Student: Which surface of the target does this binder cover? The target is a MarR family transcriptional regulator from Brucella anthropi, and the binder is an 80-residue miniprotein.
Target: MSTLTKQEMSRRRIILKDRLEESYFMRSHDFKPETAEVWMAIADGYYGGYTVNVSAIARKTKIDKATVSRHVERLLQRDIPMVTRHERGQDTILRLAQYDLLNPTTTEFFQLRYQAIIDHAEALRSLGV
Starting binder: MEEKLNKKEKKKYEELLPIFRKAAKKKGMSDKQAEGAALIVVFAKYKDGDEADKLIDEVKKSYGISNEEMQEMAKALMKR

The two are predicted to dock like this:
Amino acid sequence: MSTLTKQEMSRRRIILKDRLEESYFMRSHDFKPETAEVWMAIADGYYGGYTVNVSAIARKTKIDKATVSRHVERLLQRDIPMVTRHERGQDTILRLAQYDLLNPTTTEFFQLRYQAIIDHAEALRSLGV
Amino acid sequence: MEEKLNKKEKKKYEELLPIFRKAAKKKGMSDKQAEGAALIVVFAKYKDGDEADKLIDEVKKSYGISNEEMQEMAKALMKR
């Protein structure tokens, strides 16, 4: 007895294609997977209006603070930094600041993701989802 | 604005400047805008983020480079 229909297999391929496209984008821009995850967690907190520091990111990603700090340094050392570091007395805050509006990698990522989500949603709807 | 660069920052600025000058020529942008783009990247990379924000705002005004123009210039660094 078959456990999956061709329609369900097609739906699952849409999800996998979406995830692979994001993964290929990150690799093509020299993001290691864990570094990309750290950047996305920082960006999510920043766009959500939350204070972002290494401890908060470590909790969100389940990655230890030392490893998060290493990823943050990698993000800062890129030719165009993907984050900024802001000193607040004894605390260090991570932001995307105005530079996230100037960074073409960030802009391209979201533009491609907006279009991919719209396209994949339409495809899933046509498959009965 | 170059006077605000320390030794490490100046070395990076000098590394970036020819890349941005080539991009500016291709896009019909000025040498001053190329200088501004290089400064923006250096300030973002090495200065504390609050200081960097202020310096970048000043560079955009003084060197006549908009957010949109800076994004076009920055493409020269993303895939070469």
């Amino acid at each position: 007895m078959s456990t999956l229909t061709k329609q369900e297999m097609s739906r699952r391929r849409i999800i996998l294609k979406d995830r692979l496209e994001e993964s290929y984008f990150m690799r093509s821009h020299d993001f290691k997977p864990e570094t990309a995850e750290v950047w996305m967690a920082i960006a999510d907190g920043y766009y959500g209006g939350y204070t972002v520091n290494v401890s908060a990111i470590a909790r969100k990603t389940k990655i230890d603070k030392a490893t998060v700090s290493r990823h943050v340094e990698r993000l800062l050392q890129r030719d165009i930094p993907m984050v900024t570091r802001h000193e607040r007395g004894q605390d260090t805050i991570l932001r995307l600041a105005q530079y996230d509006l100037l960074n073409p990698t960030t802009t391209e990522f979201f533009q491609l993701r907006y279009q991919a989500i719209i396209d994949h949603a339409e495809a899933l709807r046509s498959l009965g989802v | 604005m170059e006077e605000k660069l320390n030794k490490k920052e100046k070395k990076k600025y000098e590394e970036l400047l020819p890349i941005f000058r080539k991009a500016a020529k291709k896009k019909g942008m000025s040498d001053k805008q190329a200088e501004g783009a290089a400064l923006i990247v250096v300030f973002a990379k090495y200065k504390d983020g609050d200081e960097a924000d202020k310096l970048i705002d000043e560079v955009k005004k003084s060197y006549g480079i908009s957010n949109e123009e800076m994004q076009e210039m920055a493409k020269a660094l993303m895939k070469r």

Tutor: It covers a mixed patch: a helix end and loop (L76 to P81), a charged strand (T84 to R88, with R95 nearby), and a stretch from Q98 to P104 that offers Y99, L102 and P104. The binder meets the loop with helices 2 and 4, the strand with the loop at 48 and the start of helix 3, and the last stretch mostly with helix 4. Everything here, structures and binding effects alike, is computed; nothing has been measured. Each variant is compared with the current lead and replaces it only if predicted binding improves.

Student: Take V to A at position 41 and D to E at position 48. What did the old residues do?

Tutor: V41, on helix 2, grazes D79 and Y99. D48, in the loop, hydrogen-bonds through its side chain to the backbone of E87, although the two acids' like charges sit close. The pair is predicted to diminish binding strongly, so the lead stands. The model gives no reliable pose, hence no new contacts. E is longer and still negative, so it may fit less well beside E87, but the two swaps aren't separated.

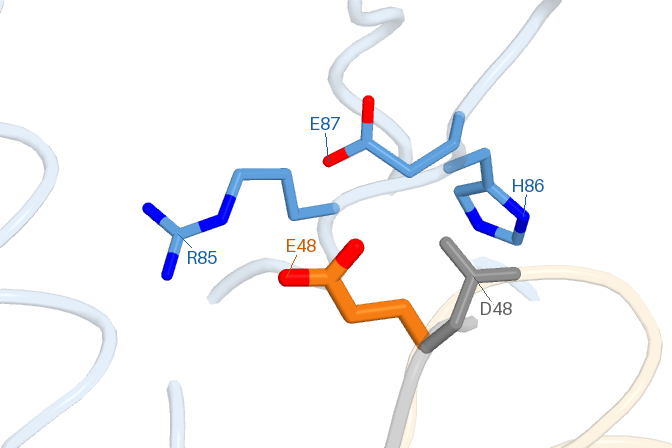
D to E at position 48, modelled onto the earlier pose, near R85, H86 and E87 (old side chain gray, new one orange, target blue). Here and below, any dashes link polar atoms that lie close in one sampled model; the description keeps to bonds found in a majority of the models.

Student: Next, V to K at 41, K to E at 45, N to W at 67 and Q to L at 71.

Tutor: K45 hydrogen-bonds to the backbone of L76, Q77 and R78. On helix 4, N67 rests against L102, while Q71 touches L102 and hydrogen-bonds to T107 and the backbone of L101. The predicted effect is negative, and the lead is unchanged. The new arrangement can't be read with confidence. One likely cost is that L can't make Q71's hydrogen bonds.

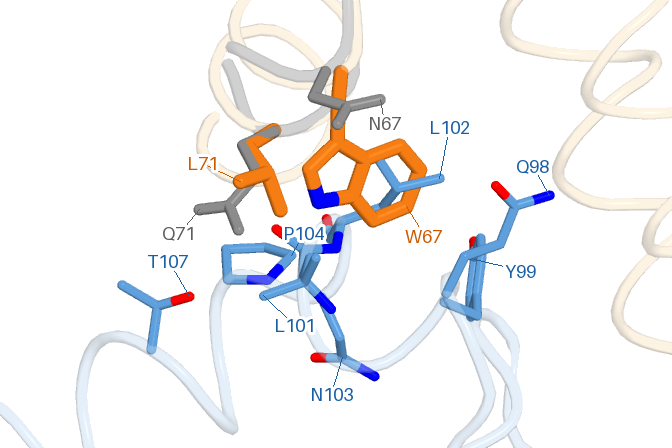
Q to L at position 71 and N to W at position 67, modelled onto the earlier pose, near Y99, L102 and P104.

Student: What about D to E at 48, D to S at 53, L to F at 77 and M to I at 78?

Tutor: D53, on helix 3, bonds to Q98 through its own backbone. L77 lies against D79 and I80, and M78 against I80, P104 and T105. Together the swaps are predicted to diminish binding by a large margin, so none is kept. The pose is too uncertain to interpret. The new shapes at 77 and 78 may fit poorly, but four changes at once hide the cause.

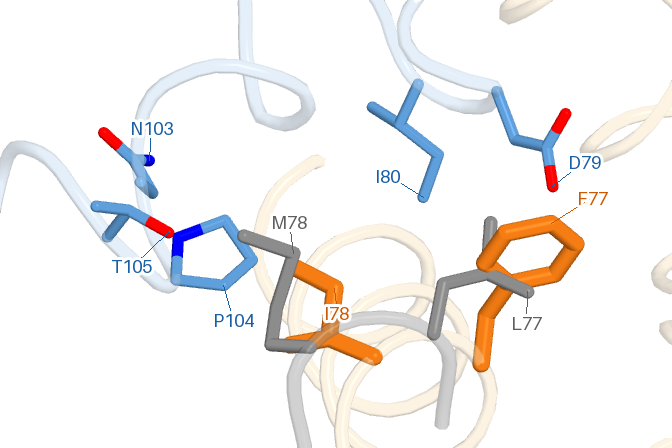
M to I at position 78 and L to F at position 77, near D79, I80 and P104.

Student: Now D to T at 48 with D to L at 50.

Tutor: D50 opens helix 3 with hydrogen bonds to H86 and a salt bridge to R88. Predicted binding falls sharply, and the lead keeps both acids. No trustworthy pose emerges, but L has no charge to pair with R88, which probably hurts.

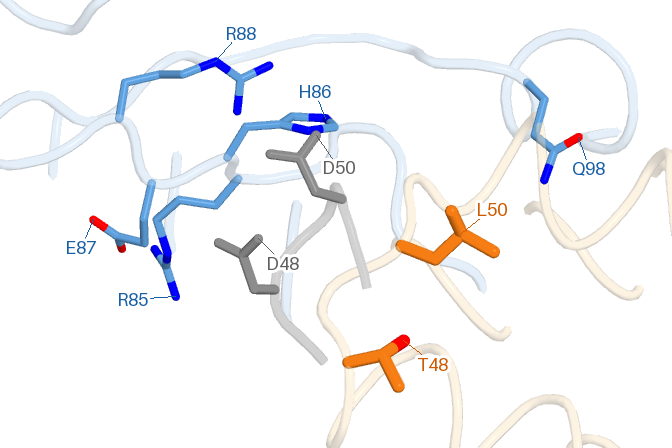
D to L at position 50 and D to T at position 48, modelled onto the earlier pose, near H86, E87 and R88.

Student: And V to Y at 41, alone?

Tutor: V41 only grazes D79 and Y99. The swap is predicted to diminish binding, so V stays. New contacts can't be assigned. Y's bulk may be too much here, though that is a guess.

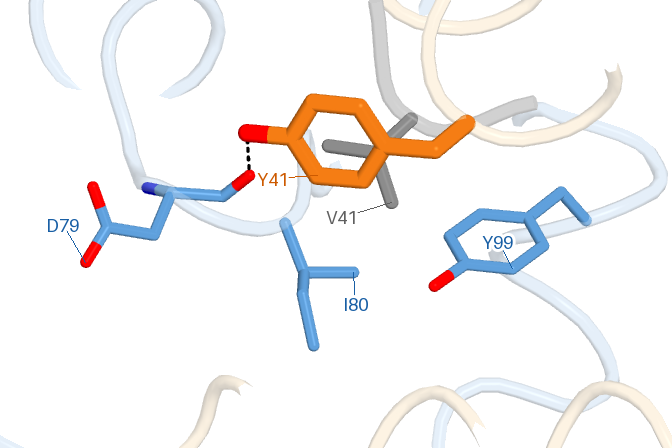
V to Y at position 41, near D79, I80 and Y99.

Student: Try K to H at 12, D to H at 50, Q to F at 71 and L to E at 77.

Tutor: K12, on helix 1, just brushes D79; the other three have the roles already described. The predicted effect is negative, and the lead holds. This time the pose is readable, and it shifts. F71 gains broad contact with I80, Y99, D100, N103 and P104, but H50 keeps only its backbone bond to H86, and E77 touches nothing steadily. The lost salt bridge to R88, and an acid placed near D79, plausibly outweigh F71's gains.

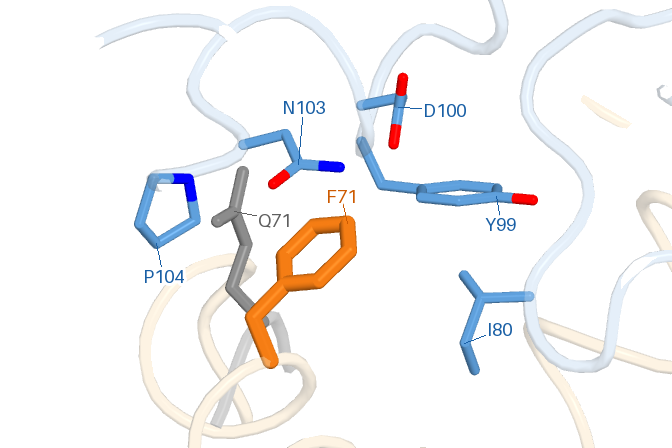
Q to F at position 71, with the old binder laid onto the new pose, near I80, Y99 and P104.

Student: K to Y at 45 and D to K at 48?

Tutor: K45 holds the backbone of L76, Q77 and R78 and touches P81; D48 bonds to the backbone of E87. The pair is predicted to diminish binding heavily, and the lead remains. No dependable contacts can be listed. K48 would remove the like charge near E87, so charge alone doesn't settle what suits that position.

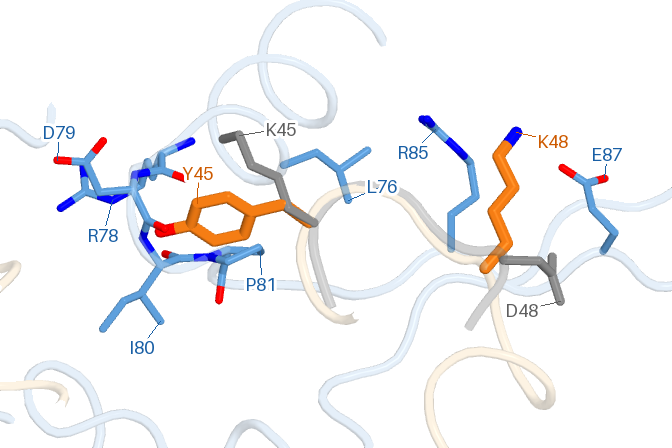
K to Y at position 45 and D to K at position 48, modelled onto the earlier pose, near R78, P81 and E87.

Student: K to F at 45, with K to Y at 79?

Tutor: K45 has the same bonds as before, while K79, near the end of helix 4, has no steady contact. Binding is predicted to drop, so both lysines stay. The pose is unclear, but F can't hydrogen-bond to the loop's backbone as K45 does.

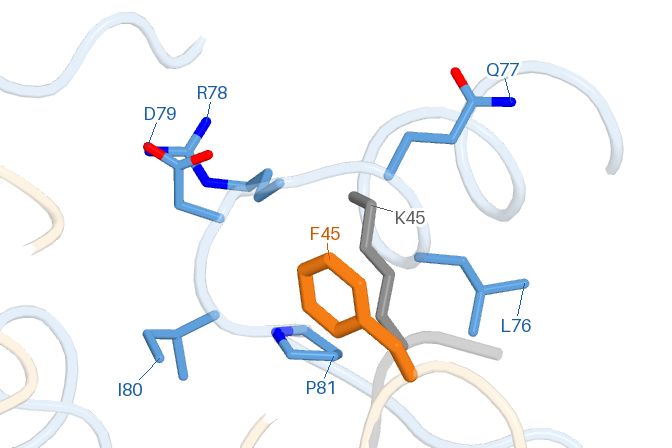
K to F at position 45, near Q77, R78 and P81.

Student: D to A at 53, N to D at 67, A to G at 74 and M to L at 78?

Tutor: A74 sits against P104, and the others touch Q98, L102 and the I80–P104 area. The predicted effect is negative; nothing carries forward. With no firm pose, the contacts don't explain why. G does offer less surface than A at 74.

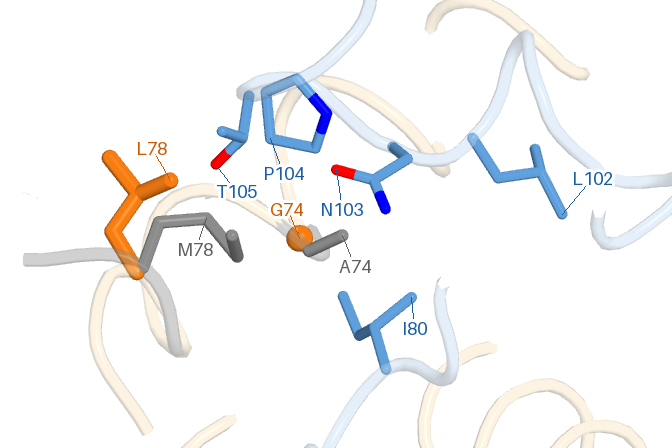
M to L at position 78 and A to G at position 74, near I80, L102 and P104.

Student: K to Y at 12 and Q to S at 71?

Tutor: K12 brushes D79, and Q71 bonds to T107 and the backbone of L101. The variant is predicted to diminish binding, leaving the lead as it was. Y12 still only brushes D79. S71 bonds to the backbone of L102 but loses T107, perhaps because its side chain is shorter.

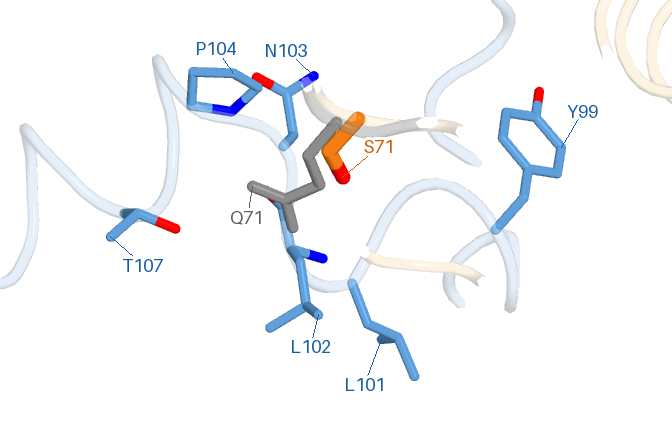
Q to S at position 71, near L101, L102 and T107.

Student: A to N at 44 and K to A at 75?

Tutor: A44 rests on Y99 from helix 2, and K75 on P104 from helix 4. Predicted binding goes down, and neither swap is adopted. The model is unsure of the pose; polar N may suit the ring of Y99 less well than A.

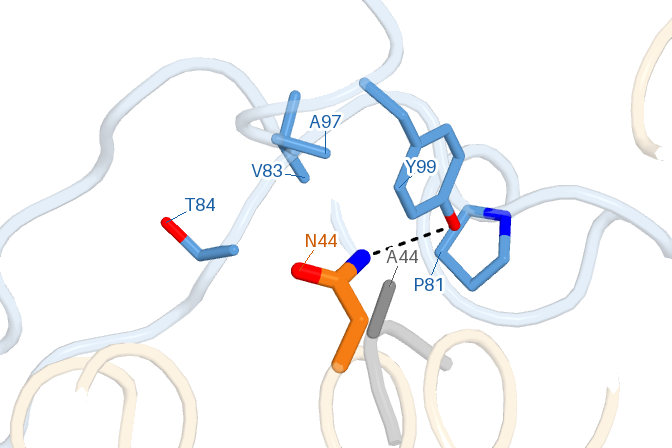
A to N at position 44, near P81, V83 and Y99.

Student: A to F at 74, alone?

Tutor: A74 touches only P104. This swap is predicted to boost binding, so F74 joins the current lead. It reaches I80 and L102 as well as P104, and A44 now meets P81. A large nonpolar side chain probably covers this greasy patch better.

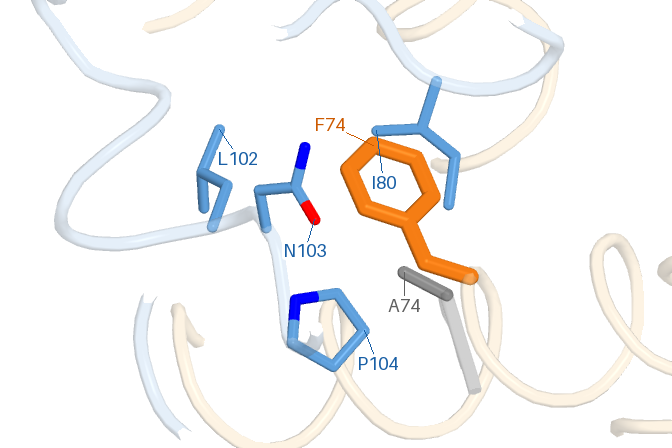
A to F at position 74, near I80, L102 and P104.

Student: From that lead, K to G at 47?

Tutor: K47, in the loop, has no steady target contact. Even so, the swap is predicted to diminish binding severely, and K stays. G47 touches nothing either, but D48's bond to E87 and G49's backbone pairing with R85 disappear, while D50 gains a salt bridge to R95. G is flexible, so it may loosen the loop.

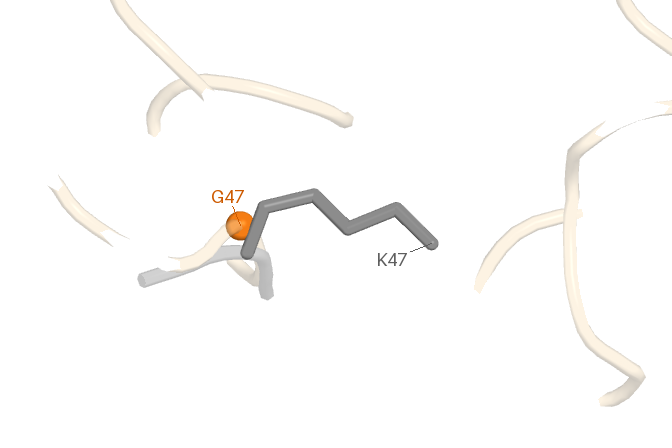
K to G at position 47, where no target residue is close enough to be drawn.

Student: D to N at 48, G to S at 49, Q to F at 71 and F to A at 74?

Tutor: D48 bonds to the backbone of E87, G49 pairs backbone to backbone with R85, Q71 bonds to T107 and L101, and F74 covers I80, L102 and P104. The predicted effect is strongly negative, so the lead keeps all four. The pose is unreliable. Giving up F74's nonpolar surface is a likely cost, but not an isolated one.

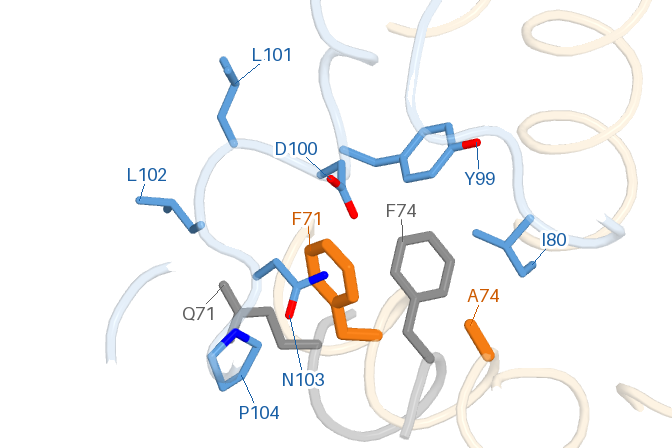
Q to F at position 71 and F to A at position 74, near I80, Y99, L102 and P104.

Student: V to H at 41, Q to N at 71, L to H at 77 and R to K at 80?

Tutor: V41 and L77 both touch D79, R80 forms a salt bridge with it, and Q71 keeps its bonds. Predicted binding drops a long way, and the lead is untouched. No clear pose comes back. N is shorter than Q, which may cost position 71 its reach, but the blame can't be divided.

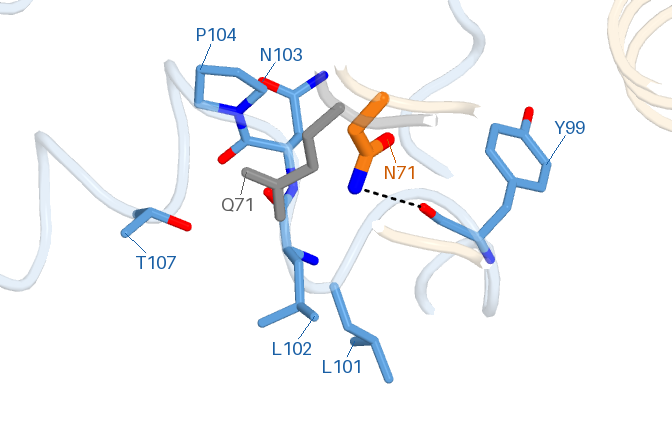
Q to N at position 71, near L101, L102 and T107.

Student: K to R at 45, G to H at 49, I to Q at 56 and M to W at 70?

Tutor: K45 bonds to the backbone of Q77 and R78, G49 pairs with R85, I56 touches Q98, and M70 touches L102. The set is predicted to diminish binding greatly, and is dropped. The interface can't be resolved. H is far bulkier than G, a plausible problem at such a close backbone pairing.

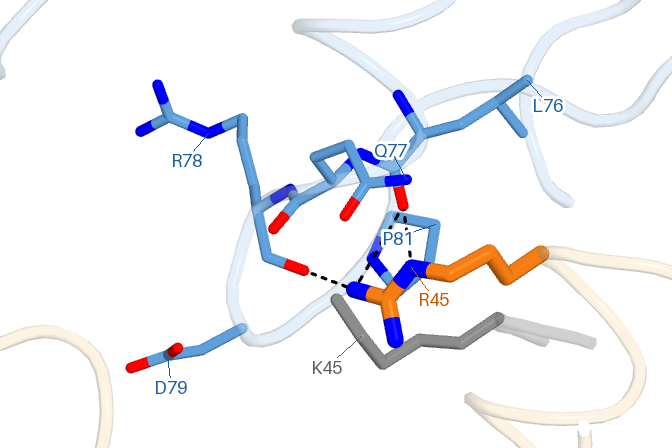
K to R at position 45, near Q77, R78 and P81.

Student: D to E at 53, N to Q at 67, K to R at 75 and L to M at 77?

Tutor: D53 bonds to Q98 through its backbone, N67 touches L102, K75 touches P104, and L77 touches D79. Together they are predicted to boost binding, and all four enter the lead. E53 forms a salt bridge with R95, Q67 bonds to the backbone of Y99, M77 stays on D79, and R75 only skims P104. The new charge pair may help most, but no variant isolates it.

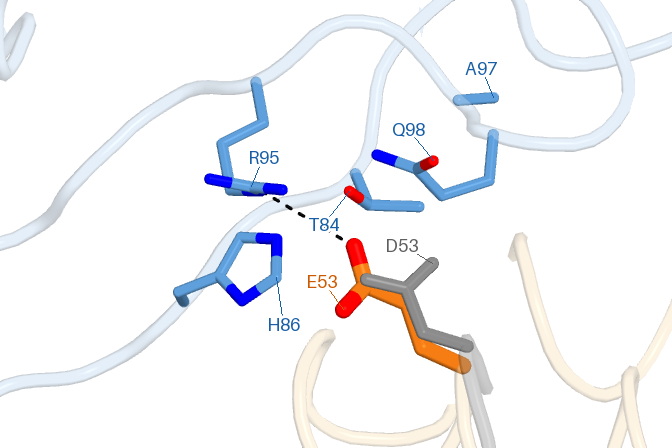
D to E at position 53, near H86, R95 and Q98.

Student: And V to I at 41 with D to N at 48?

Tutor: V41 grazes D79, I80 and P81, and D48 bonds to the backbone of E87. The predicted effect is positive, and both swaps are carried forward. I41 settles more fully on I80 and P81, while N48 keeps the bond to E87. N also removes a negative charge beside that acid, a plausible gain, though the two swaps share the credit.

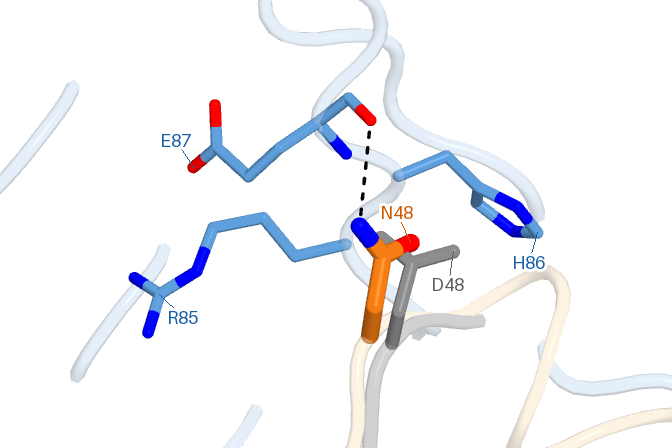
D to N at position 48, near R85, H86 and E87.

Student: So which design is best overall?

Tutor: This last one, with predicted binding far stronger than the starting design's.
Final binder: MEEKLNKKEKKKYEELLPIFRKAAKKKGMSDKQAEGAALIIVFAKYKNGDEAEKLIDEVKKSYGISQEEMQEMFRAMMKR

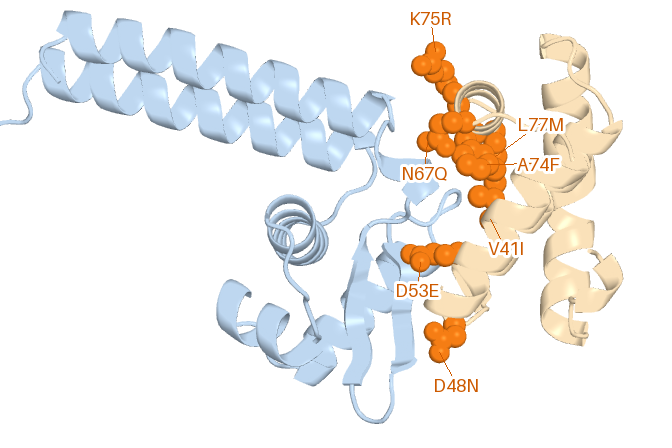
The whole final complex, target pale blue and binder pale orange, with side chains that differ from the start as orange spheres.

Student: What does this target want from a binder?

Tutor: The predictions favor nonpolar side chains facing I80, P81 and Y99: I at 41, a small A at 44, M at 70 and 78, and above all a large F at 74, the one gain seen from a single swap. Against the charged strand they favor acids at 50 and 53, facing R88 and R95, though E53 arrived with other changes. At 48, N works in the final design, yet it also appears in a failed group, so its value depends on company or remains unproven.

K45 and Q71 hydrogen-bond to target backbone, and every variant that replaces either is predicted to bind less well, always alongside other swaps. Keeping them is the cautious choice. So is keeping G49, which pairs with R85, and K47, whose change to G is costly even without direct contact.

What to avoid: losing the acid at 50, an acid at 77 near D79, Y at 41, and shrinking 74. Of these, only Y41 is tested alone; the rest are inferences from mixed variants.